# Nanobody against a MarR-type domain from Lactobacillales: design review

## The target and its site

The target is an HTH marR-type domain-containing protein from Lactobacillales; proteins of this family are typically DNA-binding transcription regulators. The binder is a nanobody of 117 residues. Both chains are numbered sequentially, so binder positions do not follow an antibody numbering scheme.

Target sequence: MDDIQLFRILGSISRKATTEMNGLVRDLGLDNNLFLYLLRIAENEGLNQVDLSNLLQIDKTTLSRGLKKLEILGYIEKRTGSENKKYKQLFTTIKGSEVANVVANLERDYVNSSLKELNQADKVKLAKILSNIS

Starting nanobody: QVQLQESGGGLVQAGGSLRLSCAASGSINSNFLWGWYRQAPGKQRELVAVIYGDDTYEADSVKGRFTISRDNAKNTVYLQMDSLRPEDTAVYYCNARDVLEALQRYWGQGTQVTVSS

Backbone model:
Amino acid sequence: MDDIQLFRILGSISRKATTEMNGLVRDLGLDNNLFLYLLRIAENEGLNQVDLSNLLQIDKTTLSRGLKKLEILGYIEKRTGSENKKYKQLFTTIKGSEVANVVANLERDYVNSSLKELNQADKVKLAKILSNIS
Amino acid sequence: QVQLQESGGGLVQAGGSLRLSCAASGSINSNFLWGWYRQAPGKQRELVAVIYGDDTYEADSVKGRFTISRDNAKNTVYLQMDSLRPEDTAVYYCNARDVLEALQRYWGQGTQVTVSS
């Protein structure tokens, strides 16, 4: 197996996980990777859009479109901060927090099942290897 | 495979209550996403509520009136419907999806709920 094929395996694993998760959350309106944005906001309430763009490693325009959809769905709200009025802070609504709990548990169980054939020693080795190239 | 059977529908006056049940049989495990959906005549099927583990979500149109729950010992999912309105009239469907095979959806045959004014 050459280095190009190895990298393609990593990409395939990521794409399969995203495809399955988008399928699970579609009826919640969280497909097209919107579930990723909601989960990061729920984990990091109060971050602004610039901070979130950096955290997610996506361009600001793509994030802005996704945030608008989440706001229309009633899952998030934006608040003006007293310190940085240029960028609003992001929070989940009560509705958004409830749906985020469902989605977070789905993600956890998908990941646990996907890794079930790896023992702890293998996971530690894999994490070290991936950290050297991330 | 998973088979789902809904029950508990019927005719009720506005302001009344019903409890729908969805009995599951077959290859059941703890990693199923359960949902209630409804379809009124001439409308698309819409999500009413989901439950995964202990976490639930109810759609805005039913929030505060409907409650999804489950009994793992009986492999049964419930929809408690309170303060019913004529616009809740629909066929109600139970749905299940294995988290690992999310494209495979299992549906019941549906139960009719009719709310008269």

Every structure and every verdict on binding below was computed; none was measured.

The modelled site was helical. One stretch offered G23, L24, D27 and L28; another ran from K95 to S113. Greasy side chains (L24, L28, V99, V102, L106) sat among charged ones (D27, K95, E98, D109).

In the starting model, binder L33 (CDR1) sat against L106. In CDR2, Y52 packed on N105, L106 and D109 and hydrogen-bonded to D109, D55 lay by N101 and V102, and Y57 covered L28, K95 and V99. CDR3 supplied R97, V99, L100, A102 and R105. From the framework, Y37 contacted D27, while D60 and K63 formed salt bridges with K95 and E98.

## D55Y and R97N

This variant combined D55Y in CDR2 with R97N in CDR3. It was a better predicted binder than the start and became the baseline. D55 had packed on target N101 and V102 and hydrogen-bonded to N105; Y55 packed on all three. R97 had hydrogen-bonded to the backbone of G23, whereas N97 packed on L24. The larger aromatic surface at 55 may have helped, but the two mutations were not separated.

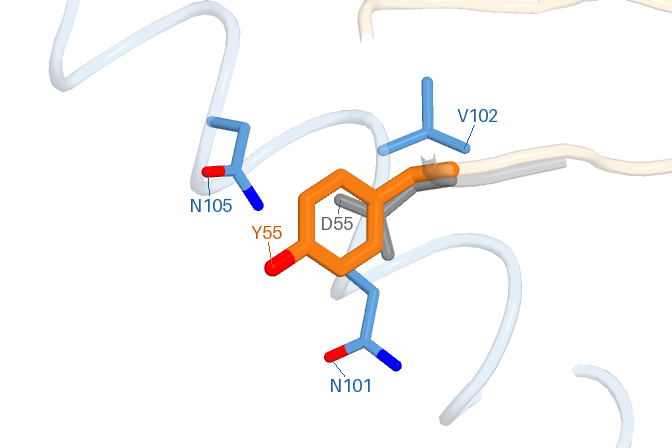
Close-up of D55Y near target N101, V102 and N105, with the old side chain gray, the new one orange and the target's residues blue. In every panel, a dashed line is a polar contact in that particular model; the text goes by what most predictions agree on, which may be fewer bonds.

## Y52V and Y57F

Both mutations fell in CDR2: Y52V and Y57F. The pair was predicted to bind far worse, and the baseline stayed. Y52 had packed on N105, L106 and D109 and hydrogen-bonded to D109; Y57 had packed on L28, K95 and V99. The model no longer placed the variant reliably, so no new contacts can be read. Valine cannot make a side-chain hydrogen bond to D109, which may have contributed.

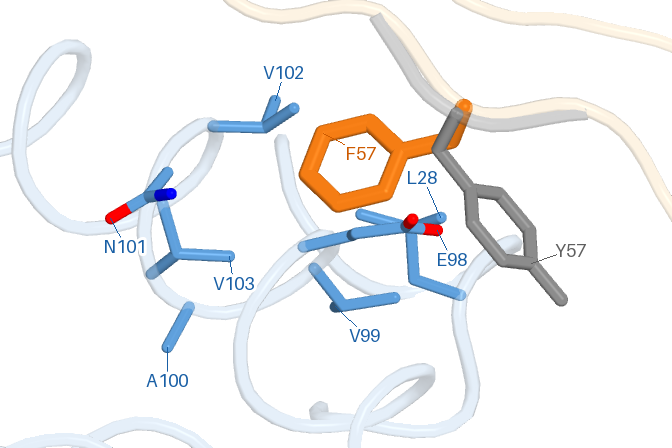
Close-up of Y57F, with the variant laid onto the earlier design's pose, near target L28, K95's neighbor E98, V99 and V102.

## V99P, L100P and A102W

Three CDR3 residues changed here: V99P, L100P and A102W. The predicted loss was large, and the baseline was kept. V99 had packed on L24 and Y110, and L100 on S113; both prolines made only marginal contact. W102 still packed on E20 and L24, but the backbone hydrogen bond from position 102 to E20 was gone. V50 gained packing on V102. The weakened contacts at 99 and 100 plausibly outweighed that gain.

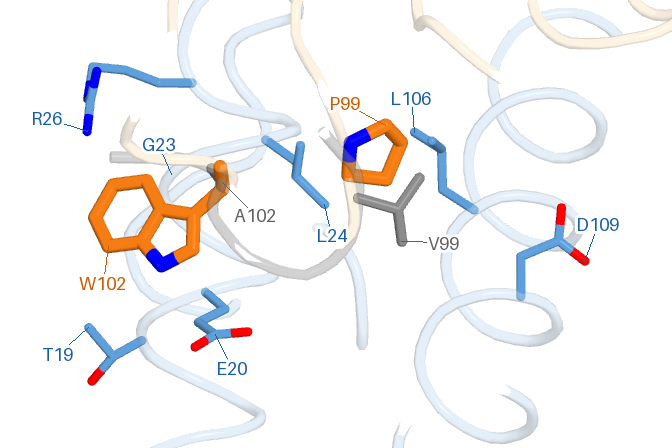
Close-up of V99P and A102W near target E20, L24, L106 and D109.

## Y55F and A102S

Next came Y55F in CDR2 with A102S in CDR3. This was a poorer predicted binder, so neither mutation was carried forward. F55 packed on the same N101, V102 and N105 as Y55 had. S102 kept the packing on E20 and L24 and the backbone hydrogen bond to E20, then added side-chain hydrogen bonds to E20 and packing on G23. On contacts alone the variant looked no weaker, so they do not explain the result.

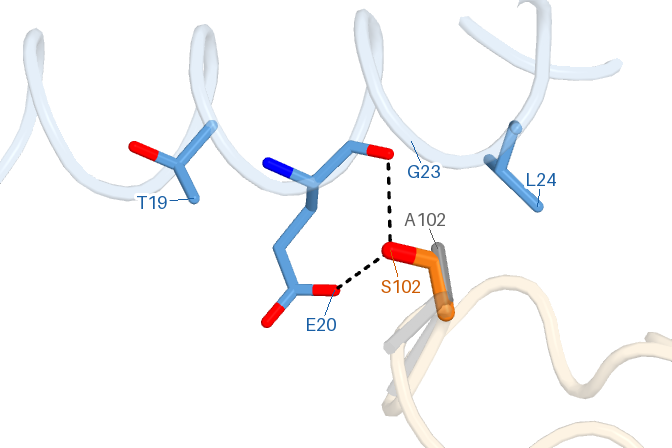
Close-up of A102S near target E20, G23 and L24.

## T56V and L100H

T56V in CDR2 was paired with L100H in CDR3. The variant was predicted to bind worse, and the baseline was unchanged. Position 56 sat at the edge of the interface, making only light contact with E98 and V102 before and after. L100 had packed on S113; H100 did too, and added a hydrogen bond to it. That extra bond did not bring a predicted gain, and the contacts give no clear reason for the loss.

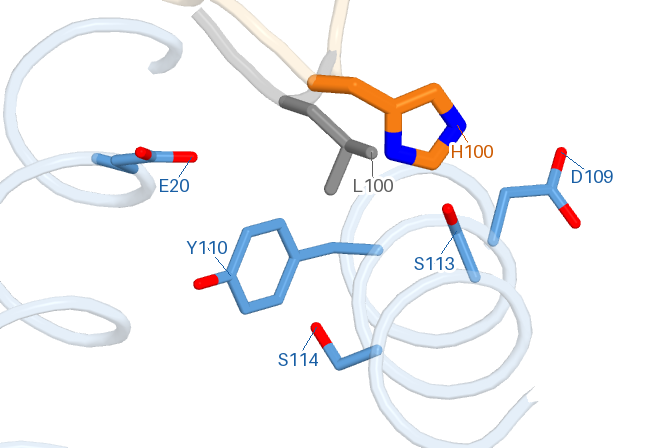
Close-up of L100H near target D109, Y110 and S113.

## L33I, Y57F and L103F

This variant carried L33I in CDR1, Y57F in CDR2 and L103F in CDR3. It was predicted to destabilize the complex severely and was not kept. In the baseline, L33 packed on L106, Y57 on L28, K95 and V99, and L103 made slight contact with E20. No dependable pose emerged for the variant. All three replacements were hydrophobic, so polarity offers no simple explanation, and the culprit is unknown.

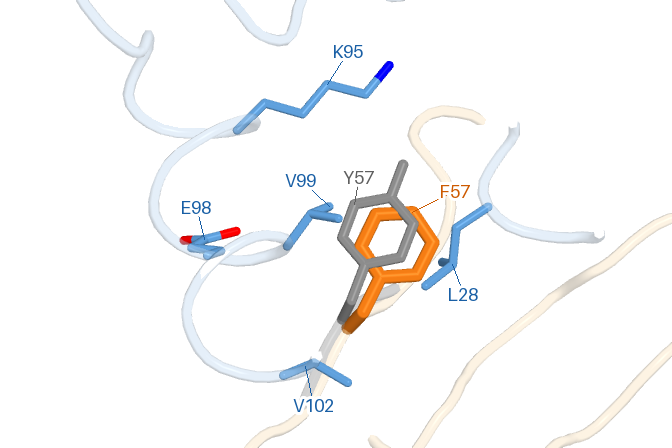
Close-up of Y57F, with the variant laid onto the earlier design's pose, near target L28, K95, E98, V99 and V102.

## Y57F and N97R

Y57F was now paired with N97R, which restored the starting arginine in CDR3. This was a better predicted binder, and both mutations entered the baseline. F57 kept the packing on L28, K95 and V99 and added Y75. R97 regained its side-chain hydrogen bond to the backbone of G23 while still packing on L24, as N97 had. Arginine's longer reach may account for that bond, but the share of the gain due to each mutation is unresolved.

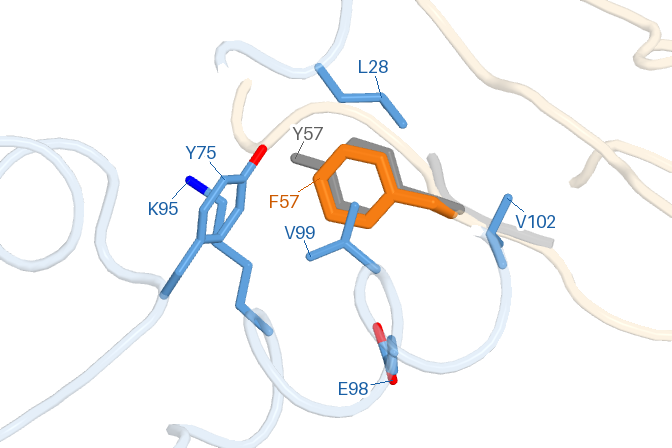
Close-up of Y57F near target L28, Y75, K95 and V99.

## V50R and L100P

V50R in CDR2 was combined with L100P in CDR3. The predicted loss was large, and the baseline held. V50 had made light contact with L28 and V102, and L100 had packed on S113. The variant's placement could not be trusted, so its contacts are unknown. A long, charged arginine is an unlikely match for two hydrophobic neighbors, which may be part of the reason.

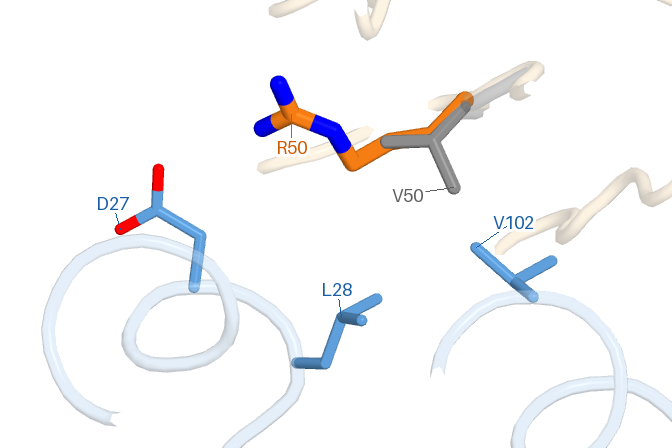
Close-up of V50R, with the variant laid onto the earlier design's pose, near target D27, L28 and V102.

## Y52M, T56I and R97H

Two CDR2 mutations, Y52M and T56I, joined R97H in CDR3. The variant was a far poorer predicted binder and was dropped. At stake were Y52's packing on N105, L106 and D109 with its hydrogen bond to D109, T56's light touch on E98 and V102, and R97's bond to the backbone of G23. The modelled complex lost its reliable arrangement. Methionine is neither aromatic nor able to replace tyrosine's hydroxyl, a plausible contributor among three changes.

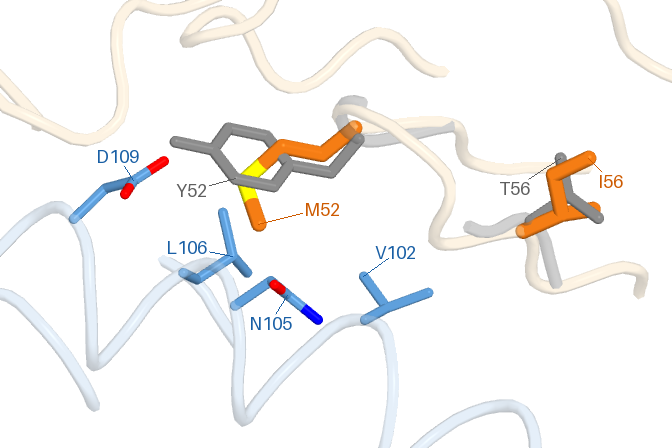
Close-up of Y52M and T56I, with the variant laid onto the earlier design's pose, near target V102, N105, L106 and D109.

## L33I and Y55E

L33I in CDR1 was tried with Y55E in CDR2. The pair was predicted to bind far worse, leaving the baseline as it was. L33 had packed on L106, and Y55 on N101, V102 and N105. Neither replacement could be placed with confidence. Glutamate swaps an aromatic surface for a negative charge beside V102, which probably suits that spot poorly, though L33I may have contributed.

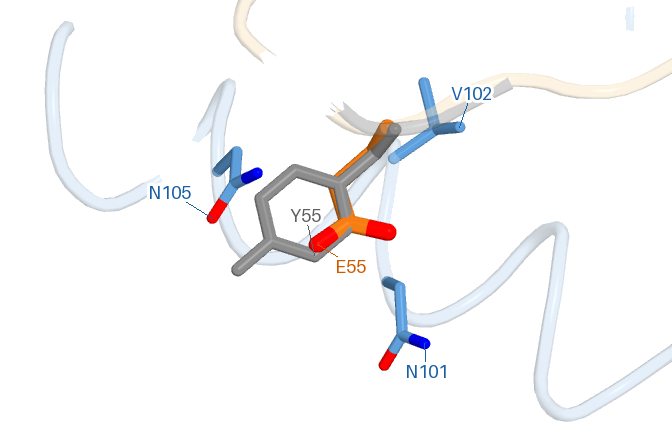
Close-up of Y55E near target N101, V102 and N105.

## F57S and R97N

This variant joined F57S in CDR2 to R97N in CDR3. It was a far poorer predicted binder and was set aside. The nanobody moved to a different pose: S57 hydrogen-bonded to D51 and N97 to N44, both away from the original site. Gone were F57's packing on L28, Y75, K95 and V99 and R97's contacts with G23 and L24. Serine is too small and polar to replace phenylalanine's packing, a likely factor in the shift.

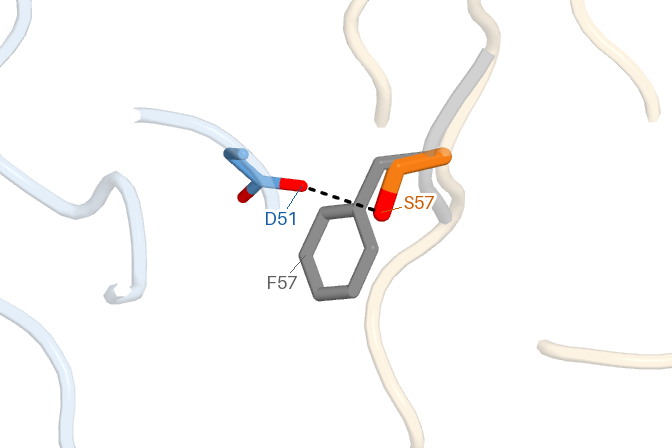
Close-up of F57S, with the old binder laid onto the new pose, near target D51.

## N31D, Y52L and F57Y

N31D in CDR1 came with Y52L and F57Y in CDR2. The variant was predicted to destabilize the complex strongly, and the baseline stood. N31 had lightly touched D109, Y52 had packed on and hydrogen-bonded to that same residue, and F57 had packed on L28, Y75, K95 and V99. No trustworthy pose remained. Placing an aspartate near D109 would bring two negative charges together, one possible cause among three mutations.

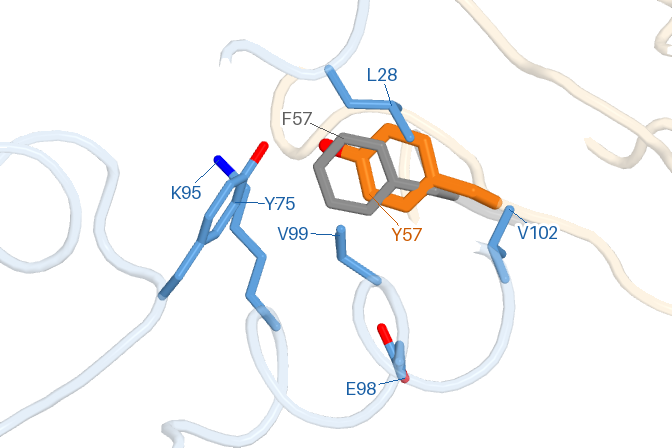
Close-up of F57Y near target L28, Y75, K95 and V99.

## Y52D, Y55S and L100Y

Here Y52D and Y55S altered CDR2, and L100Y altered CDR3. The predicted loss was large, so the baseline did not change. This time the contacts could be read. D52 still packed on N105 and L106 and hydrogen-bonded to the backbone of L106, but it lay near D109, a like charge. S55 packed on N101 and V102 and hydrogen-bonded to N105. Y100 reached K16, Y110, S113 and S114. F57 lost Y75. Repulsion between D52 and D109 may have outweighed the new contacts.

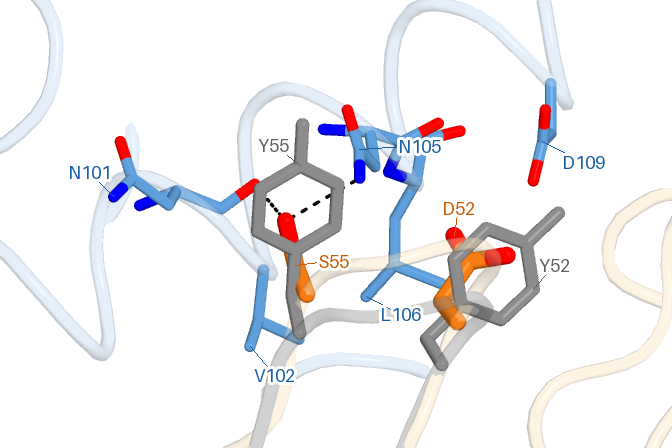
Close-up of Y52D and Y55S near target N101, V102, N105, L106 and D109.

## N31K, A102P and R105D

N31K in CDR1 was combined with A102P and R105D in CDR3. This was a better predicted binder, and all three mutations joined the baseline. K31 packed on D109, which N31 had only grazed. P102 packed on E20 as well as L24. R105 had formed a salt bridge with D27 while lying near the like-charged R26; D105 held no steady target contact. Opposite charges at K31 and D109 may have helped, but the three effects cannot be separated.

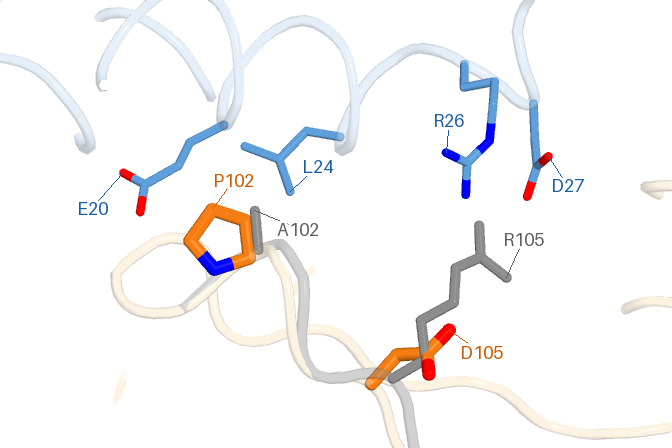
Close-up of A102P and R105D near target E20, L24, R26 and D27.

## K31H, Y52W and R97W

The mutations were K31H in CDR1, Y52W in CDR2 and R97W in CDR3. Together they made a far poorer predicted binder, and the baseline was retained. K31 had packed on D109, Y52 had packed on N105, L106 and D109 with a hydrogen bond to D109, and R97 had bonded to the backbone of G23. The model gave no settled placement. Tryptophan's bulk at 52 or 97 may have been hard to fit, but neither was tested alone.

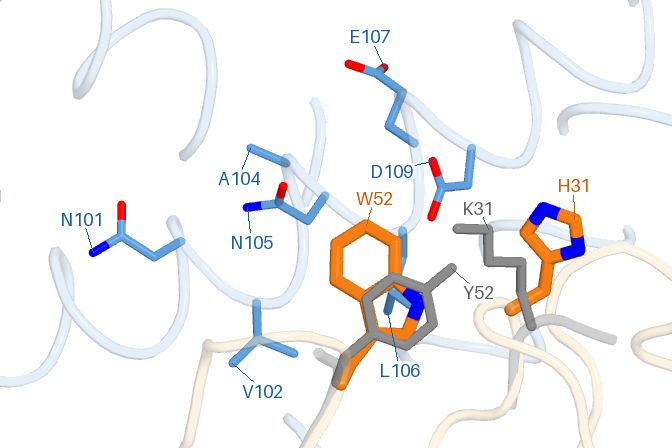
Close-up of K31H and Y52W, with the variant laid onto the earlier design's pose, near target N105, L106 and D109.

## The final design

The best design was the baseline set by N31K, A102P and R105D. It also carried D55Y and Y57F, with R97 as in the start. It was a far better predicted binder than the starting nanobody, and its interface was modelled with confidence.

Final nanobody: QVQLQESGGGLVQAGGSLRLSCAASGSINSKFLWGWYRQAPGKQRELVAVIYGDYTFEADSVKGRFTISRDNAKNTVYLQMDSLRPEDTAVYYCNARDVLEPLQDYWGQGTQVTVSS

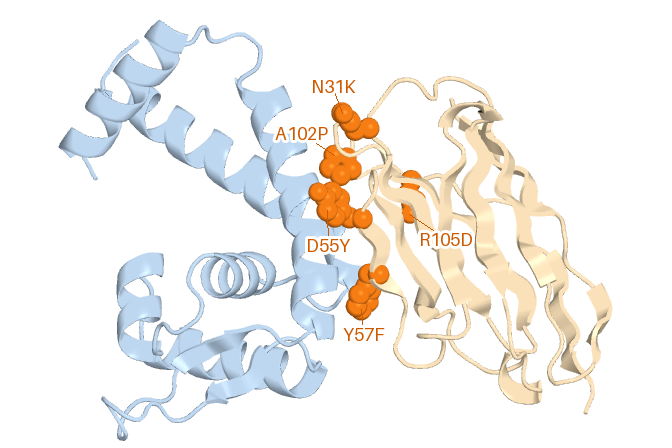
The whole final complex, with the target pale blue, the binder pale orange and the side chains that differ from the start shown as orange spheres.

## What this target wants from a binder

The predictions favor aromatic side chains across CDR2. Keep Y52, which pairs packing on N105 and L106 with a hydrogen bond to D109: V, M, L, D and W there all appeared in much poorer predicted binders, though always alongside other mutations. Keep an aromatic at 57 against L28, K95 and V99. F57 is in the best design, but F versus Y was never tested alone. Y55 suits N101, V102 and N105; variants with F, S or E there fared worse, again in combinations.

In CDR1, L33 against L106 is the safer choice, since both variants with L33I lost heavily. K31 beside D109 makes sense by charge, and an acid there is best avoided.

In CDR3, R97 is favored for its bond to the backbone of G23, although N97 also appeared in one improved variant. Hydrophobic V99 and L100 are worth keeping; proline at 100 featured in two large predicted losses. P102 fits beside E20 and L24, and the salt bridge from R105 to D27 seems dispensable in this setting. Avoid a charge at V50, near L28 and V102. Y37, D60 and K63 contact D27, K95 and E98 but were never varied, so their importance remains an inference from the model.